Client: The target is the lichenan-specific phosphotransferase enzyme IIB component: MAKALIICAAGMSSSLMAKKTTEYLQGQGQDITVEAIGATEGNKVIESAAFDLYLISPQTRMYFKQFADLGEKVGRPIVQIPPQAYVPIPTGVAALAKVVTDNL

The starting binder is this nanobody: QVQLVESGGGMVQPGGSLRLSCAASGFTISGYMMSWVRRAPGKGPEWVSTIDGSDGSTSYADSVKGRFTISRDNAKNTLYLQMNSLKPEDTALYYCATPGSGHHDGGFHWGQGTQVTVSS

Predicted structure:
């Protein structure tokens, strides 16, 4: 089972995207889960390397270089989520799922 | 209680313009990512545009780039979509959406929508 983590500014709305994207991936027969956490925990959770992929929400893109440098240090991919993938409509969920599968 | 009310829709001829408004209450839009989504007849919802509440940066679907402009007025707590050079394929029910903290409908809020009809 692969695990991806969304890092977001507000924290709360990312749980919805994480849930819908997990349901989408598992509905396609993929053993992948997506979780979410706030950006204040970003350094700590990336340093732990507990997830296979870290996804940076559009609202936290200003931290992207910092997180990407840390991901390189711990050997884990850090990618940005495009804005269209961060809306909980079917095309947004599918787009986020594609970001996940393309980078695992 | 979070509430979003869209307005400004109507009927226009191809090439015409409309400005949609989304009045928000129950939260302050300046801290949130705000989006426009549309639903054409017989089709599922389609993302149109997003404005980032933190720095005001904007993004657009390819189908509307150069014709639509998303903006906001923080003092009025209102989101806007300026639509120029309208085409028949822009005909849709337009919603504004926010990833607010509500637990209904999976934690996102939308308004009732405002109808835009583009026809000769």
């Amino acid at each position: 089972m692969a695990k991806a983590l969304i890092i977001c500014a507000a924290g709360m709305s990312s749980s919805l995207m994480a849930k819908k994207t997990t349901e989408y991936l598992q509905g396609q027969g993929q053993d992948i889960t997506v979780e979410a956490i706030g950006a204040t925990e970003g350094n700590k959770v990336i340093e732990s390397a507990a997830f296979d992929l870290y996804l940076i929400s559009p609202q936290t893109r200003m931290y992207f270089k910092q997180f990407a440098d840390l991901g390189e240090k711990v050997g884990r991919p850090i990618v940005q989520i495009p804005p269209q993938a961060y809306v909980p409509i079917p095309t947004g969920v599918a787009a986020l799922a594609k970001v996940v599968t393309d980078n695992l | 209680q979070v509430q979003l009310v869209e307005s400004g829709g109507g009927m226009v001829q191809p090439g015409g313009s409309l400005r949609l408004s989304c009045a928000a209450s129950g939260f302050t839009i300046s801290g949130y990512m705000m989006s426009w989504v549309r639903r054409a007849p017989g089709k599922g919802p389609e993302w149109v545009s997003t404005i980032d509440g933190s720095d005001g940066s904007t993004s657009y679907a390819d189908s509307v780039k150069g014709r639509f402009t998303i903006s906001r007025d923080n003092a009025k707590n209102t989101l806007y979509l300026q639509m120029n050079s309208l085409k028949p394929e822009d005909t849709a029910l337009y919603y504004c959406a926010t990833p607010g903290s509500g637990h209904h409908d999976g934690g996102f809020h939308w308004g009732q929508g405002t109808q835009v009809t583009v026809s000769s």

Where do they meet?

Consultant: On a largely helical patch of the target. Numbering runs sequentially along each chain, not by an antibody scheme. The binder's CDR2 residues D52, D55 and S57 make polar contacts with target R61, while M33 in CDR1 lies against target P58, Q59 and Y86. Binder T50, W47, F108 and W110 meet target P83, Q84, P88 and I89, respectively, and CDR3 also reaches target S13. Every structure and outcome here is a computed prediction, with no binding measurements behind it.

Client: Binder D55 forms a salt bridge with target R61. What does D55→W do?

Consultant: It is predicted to be neutral, so the starting design remains the current lead. Tryptophan rests against R61, and that packing may make up for the lost charge pair.

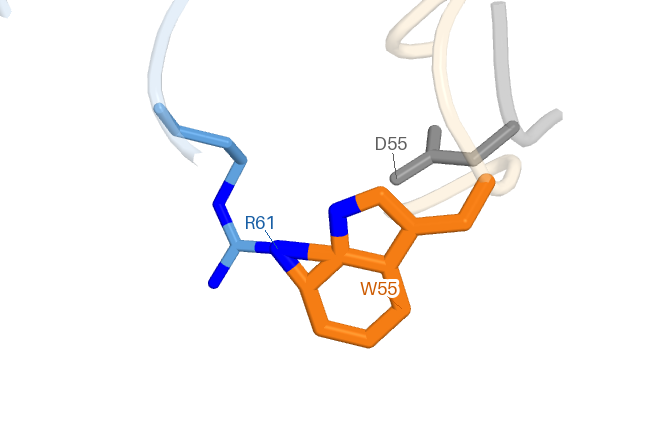
D55→W beside target R61, with the old side chain gray, the new one orange and the target blue. Here and below, any dashes link polar atoms that lie close in one sampled model; the discussion ignores those that don't recur across predictions.

Client: What about Y32→F in CDR1 with S54→D in CDR2? Y32 grazes target Q59, and S54 grazes Q59 and M62.

Consultant: The pair gives a predicted gain and becomes the current lead. F32 still only brushes Q59, but D54 settles against M62, and binder W110 adds contact with target P88. Closer packing may help, though neither mutation can be credited alone.

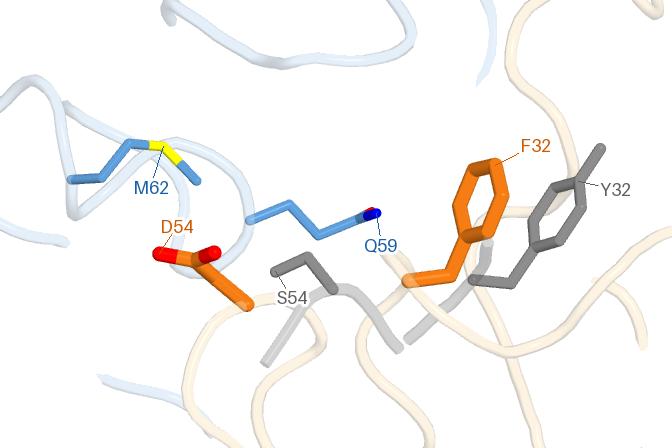
Y32→F and S54→D with target Q59 and M62.

Client: In CDR3, D105 lies against target M12. How does reversing its charge with D105→K fare?

Consultant: There is no real predicted change, and the current lead stays. Lysine makes only faint contact with M12, which suggests that neither the negative charge nor that packing is essential.

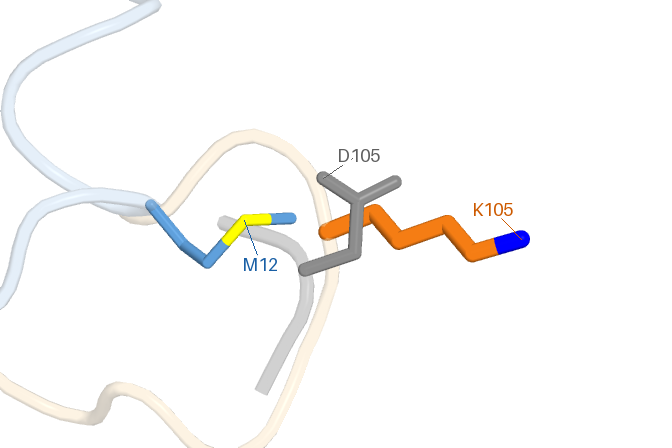
D105→K with target M12.

Client: Binder G107 skims target S13 and L16, while F108 sits against target M17, Y86, V87 and P88. What happens with G107→Y plus F108→N?

Consultant: That is a large predicted loss, and the pair is dropped. The binder can no longer be placed reliably on the target. Asparagine takes an aromatic ring from a hydrophobic patch, and tyrosine adds bulk where there was no side chain. Either could be responsible.

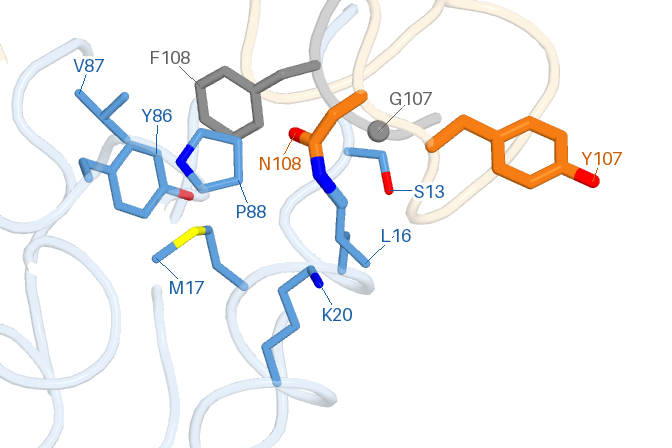
G107→Y and F108→N with target S13, L16, M17, K20, Y86, V87 and P88.

Client: And G107→V alone, at that same glycine beside target S13 and L16?

Consultant: It is predicted to be deleterious, so glycine stays. Valine finds no consistent contact with the target. The loop may need glycine's backbone freedom, which a branched side chain restricts.

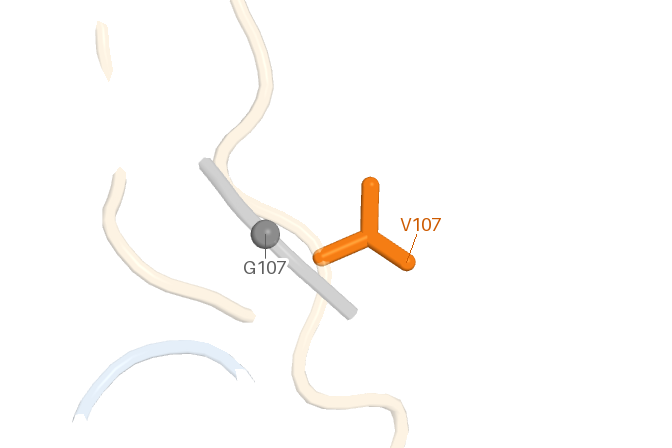
G107→V, with the old binder laid onto the new pose and no target residue close enough to draw.

Client: Back at binder D55 and its salt bridge to target R61, what does D55→L give?

Consultant: A neutral prediction, leaving the current lead in place. Leucine leans on R61, and the backbone of binder G31 gains a hydrogen bond to target Q59. As with tryptophan, nonpolar contact with the long arginine side chain seems a fair trade for the salt bridge.

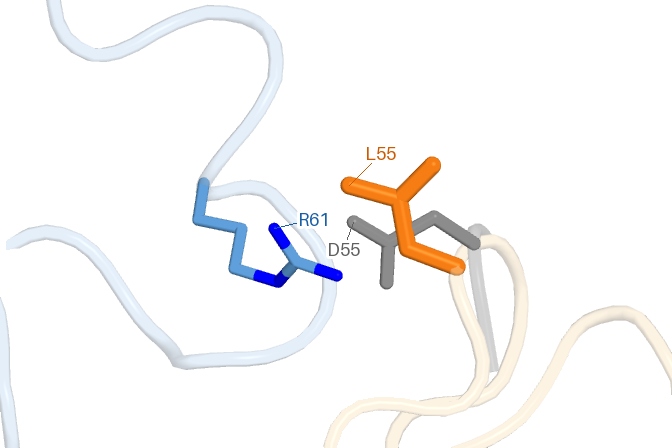
D55→L with target R61.

Client: Binder D54 rests on target M62. How about D54→I?

Consultant: This mutation is predicted to be neutral and is not carried forward. Isoleucine also rests on M62. A hydrophobic side chain might seem the better partner for methionine, but here the position appears to accept either chemistry.

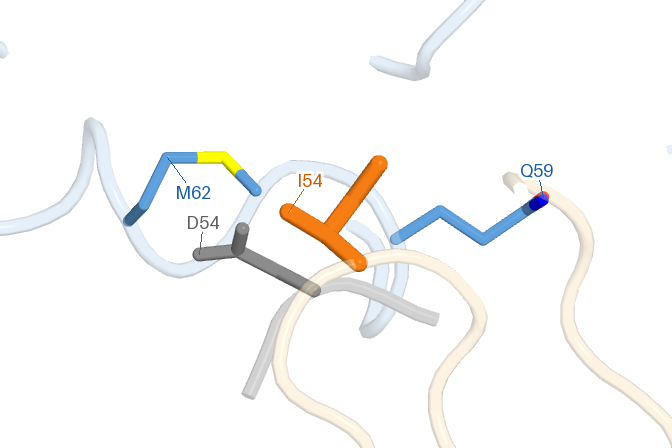
D54→I with target Q59 and M62.

Client: Suppose D105→F comes with G106→L. Binder D105 contacts target M12, and G106 lightly brushes M12, S13 and L16.

Consultant: The result is a predicted loss, so neither is kept. The variant has no dependable binding pose from which to read contacts. Two bulkier side chains may crowd the loop against the target helix, but their effects cannot be separated.

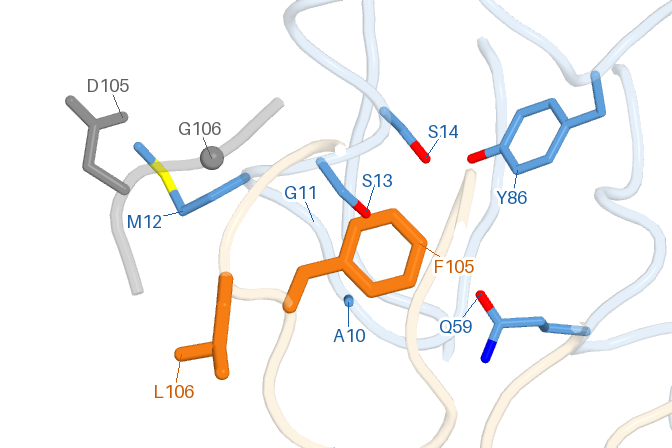
D105→F and G106→L laid onto the earlier design's pose, with target residues including M12, S13, Q59 and Y86.

Client: T50 in CDR2 sits against target P83. What does T50→V do?

Consultant: It is predicted to be strongly deleterious, and threonine stays. The binder's placement becomes uncertain. Valine is nearly the same size and shape, with a methyl in place of the hydroxyl, so the hydroxyl probably matters. The contact with P83 alone does not explain why.

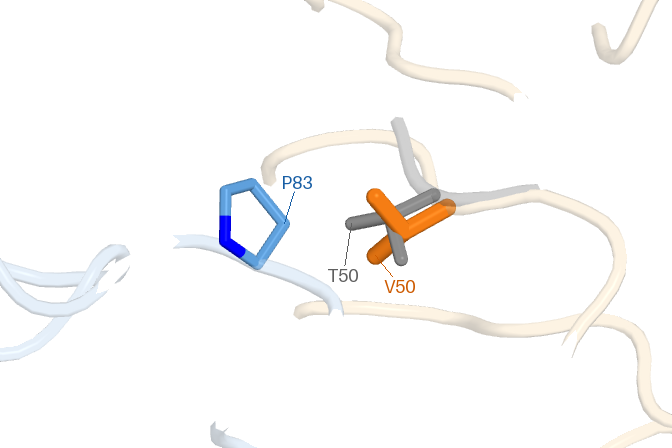
T50→V with target P83.

Client: How does D105→F fare alongside F108→I? Binder D105 meets target M12, and F108 meets target M17, Y86, V87 and P88.

Consultant: Together they bring a large predicted loss and are set aside. No trustworthy pose emerges. Isoleucine is still hydrophobic but may not span the patch as the flat ring does, although the mutation at 105 could contribute too.

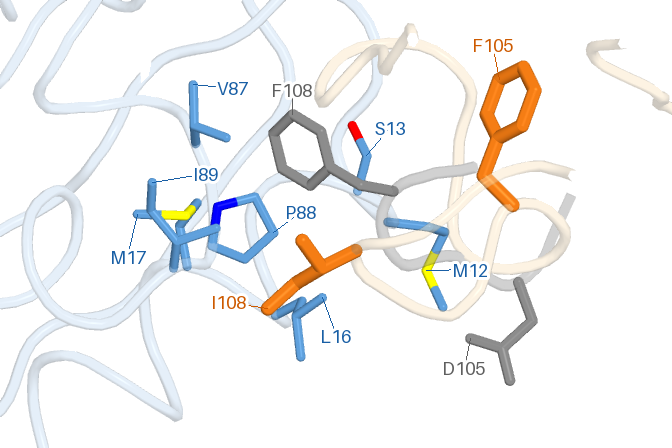
D105→F and F108→I laid onto the earlier design's pose, with target residues including M12, M17, V87 and P88.

Client: And F108→I with G106→Y? That changes the same ring, plus the binder glycine that skims target M12, S13 and L16.

Consultant: The predicted loss is large, and the current lead is unchanged. Again the binder has no reliable placement. Each variant lacking F108 suffers heavily, which points toward the ring, but each also carries a second mutation that could do harm.

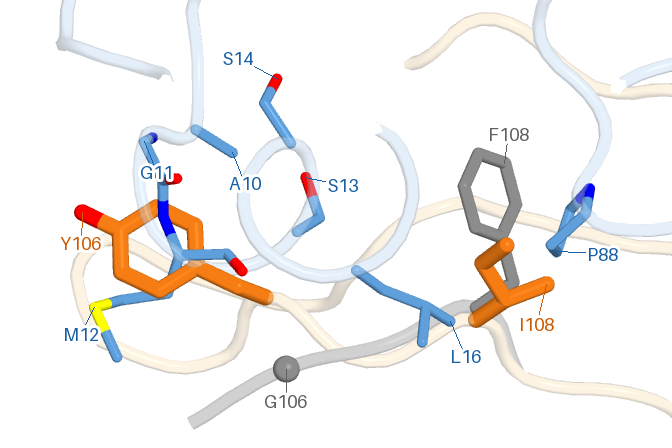
G106→Y and F108→I laid onto the earlier design's pose, with target residues including M12, S13, L16 and P88.

Client: In CDR1, F32 has just a glancing contact with target Q59. What about F32→M?

Consultant: That gives a large predicted gain, and this variant becomes the current lead. M32 has no persistent target contact, while binder F108 now also reaches target S13. The effect may be indirect, with methionine altering how the binder's loops settle together.

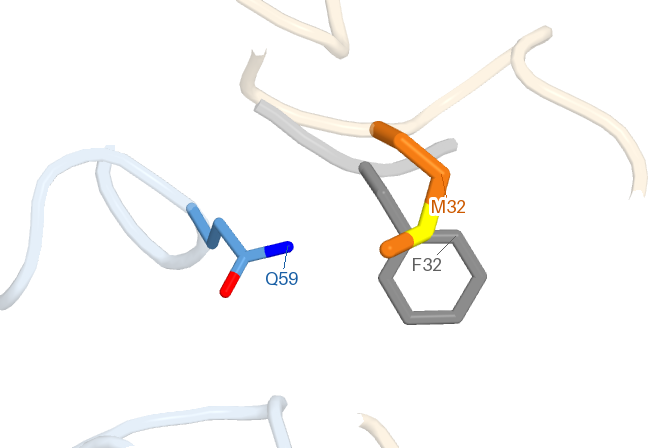
F32→M with target Q59.

Client: Binder M32 holds no lasting contact with the target, then. What happens with M32→L?

Consultant: It is predicted to be strongly deleterious, so methionine is retained. Leucine makes no lasting contact either, so the interface does not explain the difference. Perhaps a flexible, unbranched chain fits within the binder better than a branched one or a ring.

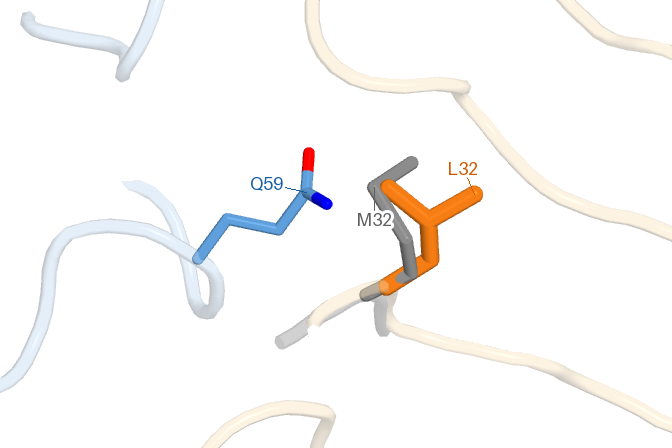
M32→L with target Q59.

Client: In the current lead, G106 just grazes target M12. What does G106→H give?

Consultant: A predicted loss, so glycine is kept. Histidine also only grazes M12, and binder F108 loses its contact with target S13. A side chain here may shift CDR3 without adding anything useful.

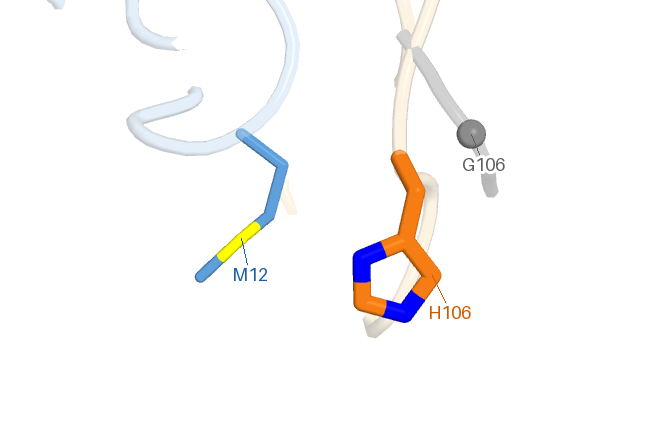
G106→H with target M12.

Client: Returning to binder T50, against target P83, how does T50→D fare?

Consultant: It brings a large predicted loss and is discarded. The pose is no longer well defined. A charge may be costly in this packed spot, and since valine also fares badly, the position seems to need something small, polar and uncharged.

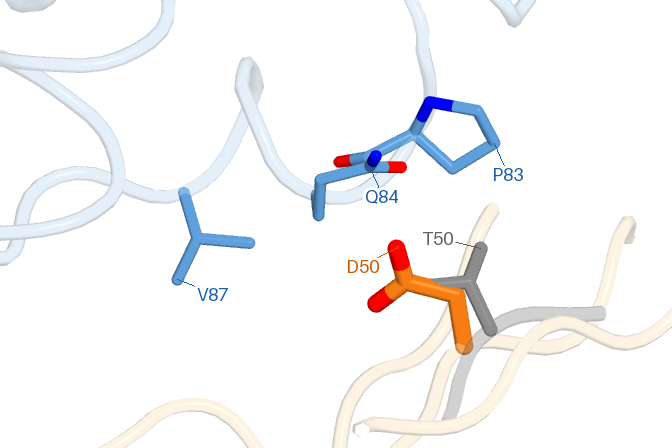
T50→D with target P83, Q84 and V87.

Client: D52 in CDR2 lies against target R61 and forms a salt bridge with it. What about D52→M?

Consultant: It is predicted to be beneficial, making this variant the current lead. Methionine contacts target P58 as well as R61, and binder D54 now forms a salt bridge with R61. Binder F108 gains contact with target V87, while binder P99 loses target Q59. Plausibly, methionine adds hydrophobic packing while a nearby aspartate takes over the charge pairing.

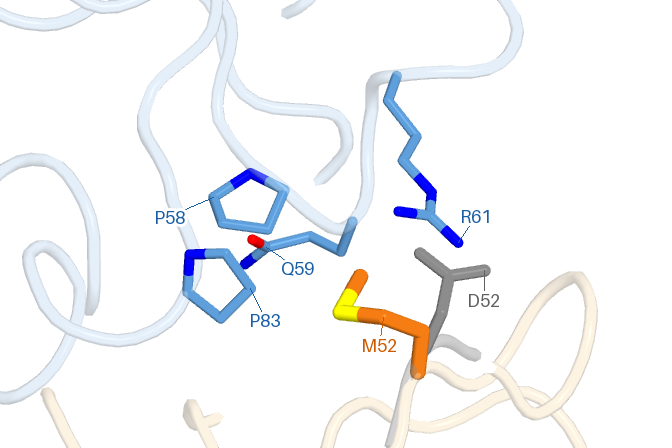
D52→M with target P58, Q59, R61 and P83.

Client: G102 in CDR3 brushes target G11 and M12. What does G102→H do?

Consultant: The prediction is essentially unchanged, and so is the current lead. Histidine keeps only a faint contact with M12, so there seems to be room for it but little for it to engage.

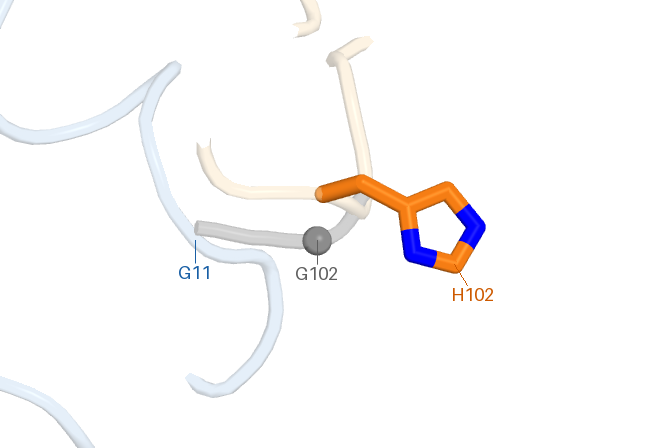
G102→H with target G11.

Client: Binder G100 lightly touches target A10, G11, M12 and S13. How about G100→D?

Consultant: It is predicted to be neutral and is not adopted. Aspartate keeps the same light contacts, and its charge apparently finds no strong partner among them.

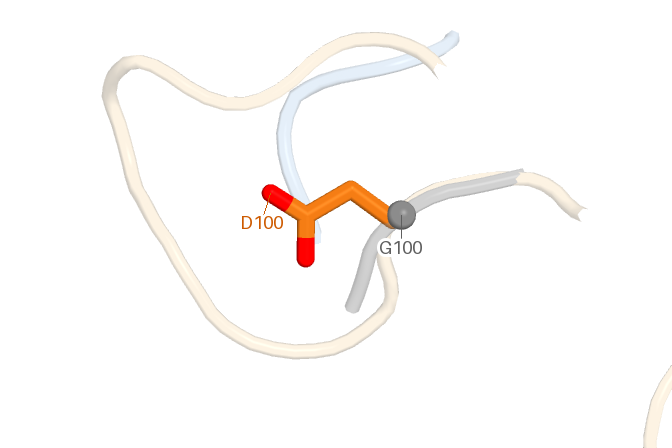
G100→D, with no target residue close enough to draw.

Client: Which design comes out best overall?

Consultant: The one carrying Y32→M, D52→M and S54→D, a large predicted gain over the start with a confidently modelled interface: QVQLVESGGGMVQPGGSLRLSCAASGFTISGMMMSWVRRAPGKGPEWVSTIMGDDGSTSYADSVKGRFTISRDNAKNTLYLQMNSLKPEDTALYYCATPGSGHHDGGFHWGQGTQVTVSS

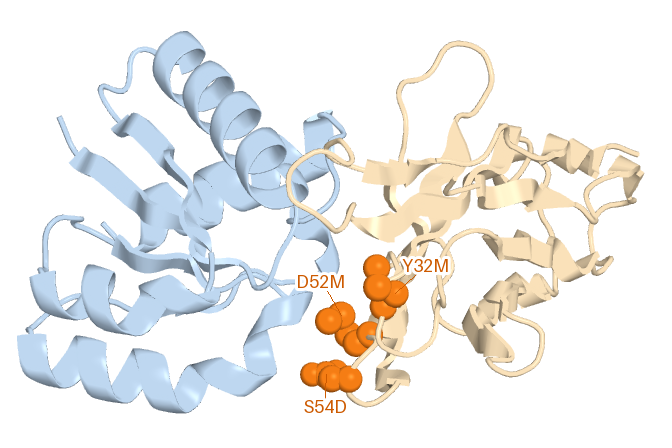
The whole final complex, with the target pale blue, the binder pale orange and side chains that differ from the start as orange spheres.

Client: So what does this target want from a binder?

Consultant: The predictions favor broad hydrophobic coverage. Binder F108 spans target S13, L16, M17 and Y86 through P88, and M33 covers target P58, P83 and Y86. The framework contributes too, with W47 on target Q84, and P45 and W110 on target I89.

Around target R61 they favor mixed chemistry: packing from binder M52, salt bridges from D54 and D55, and a hydrogen bond from S57, though position 55 also accepts nonpolar residues in the designs that retain D52. They prefer threonine at binder position 50 and methionine at 32, the latter probably for its support of the loops.

The single mutations at binder positions 100, 102 and 105 make little predicted difference. What the predictions disfavor is valine or aspartate at 50, leucine at 32, bulk in place of G106 or G107 and, judging only from paired mutations, giving up the aromatic ring at 108.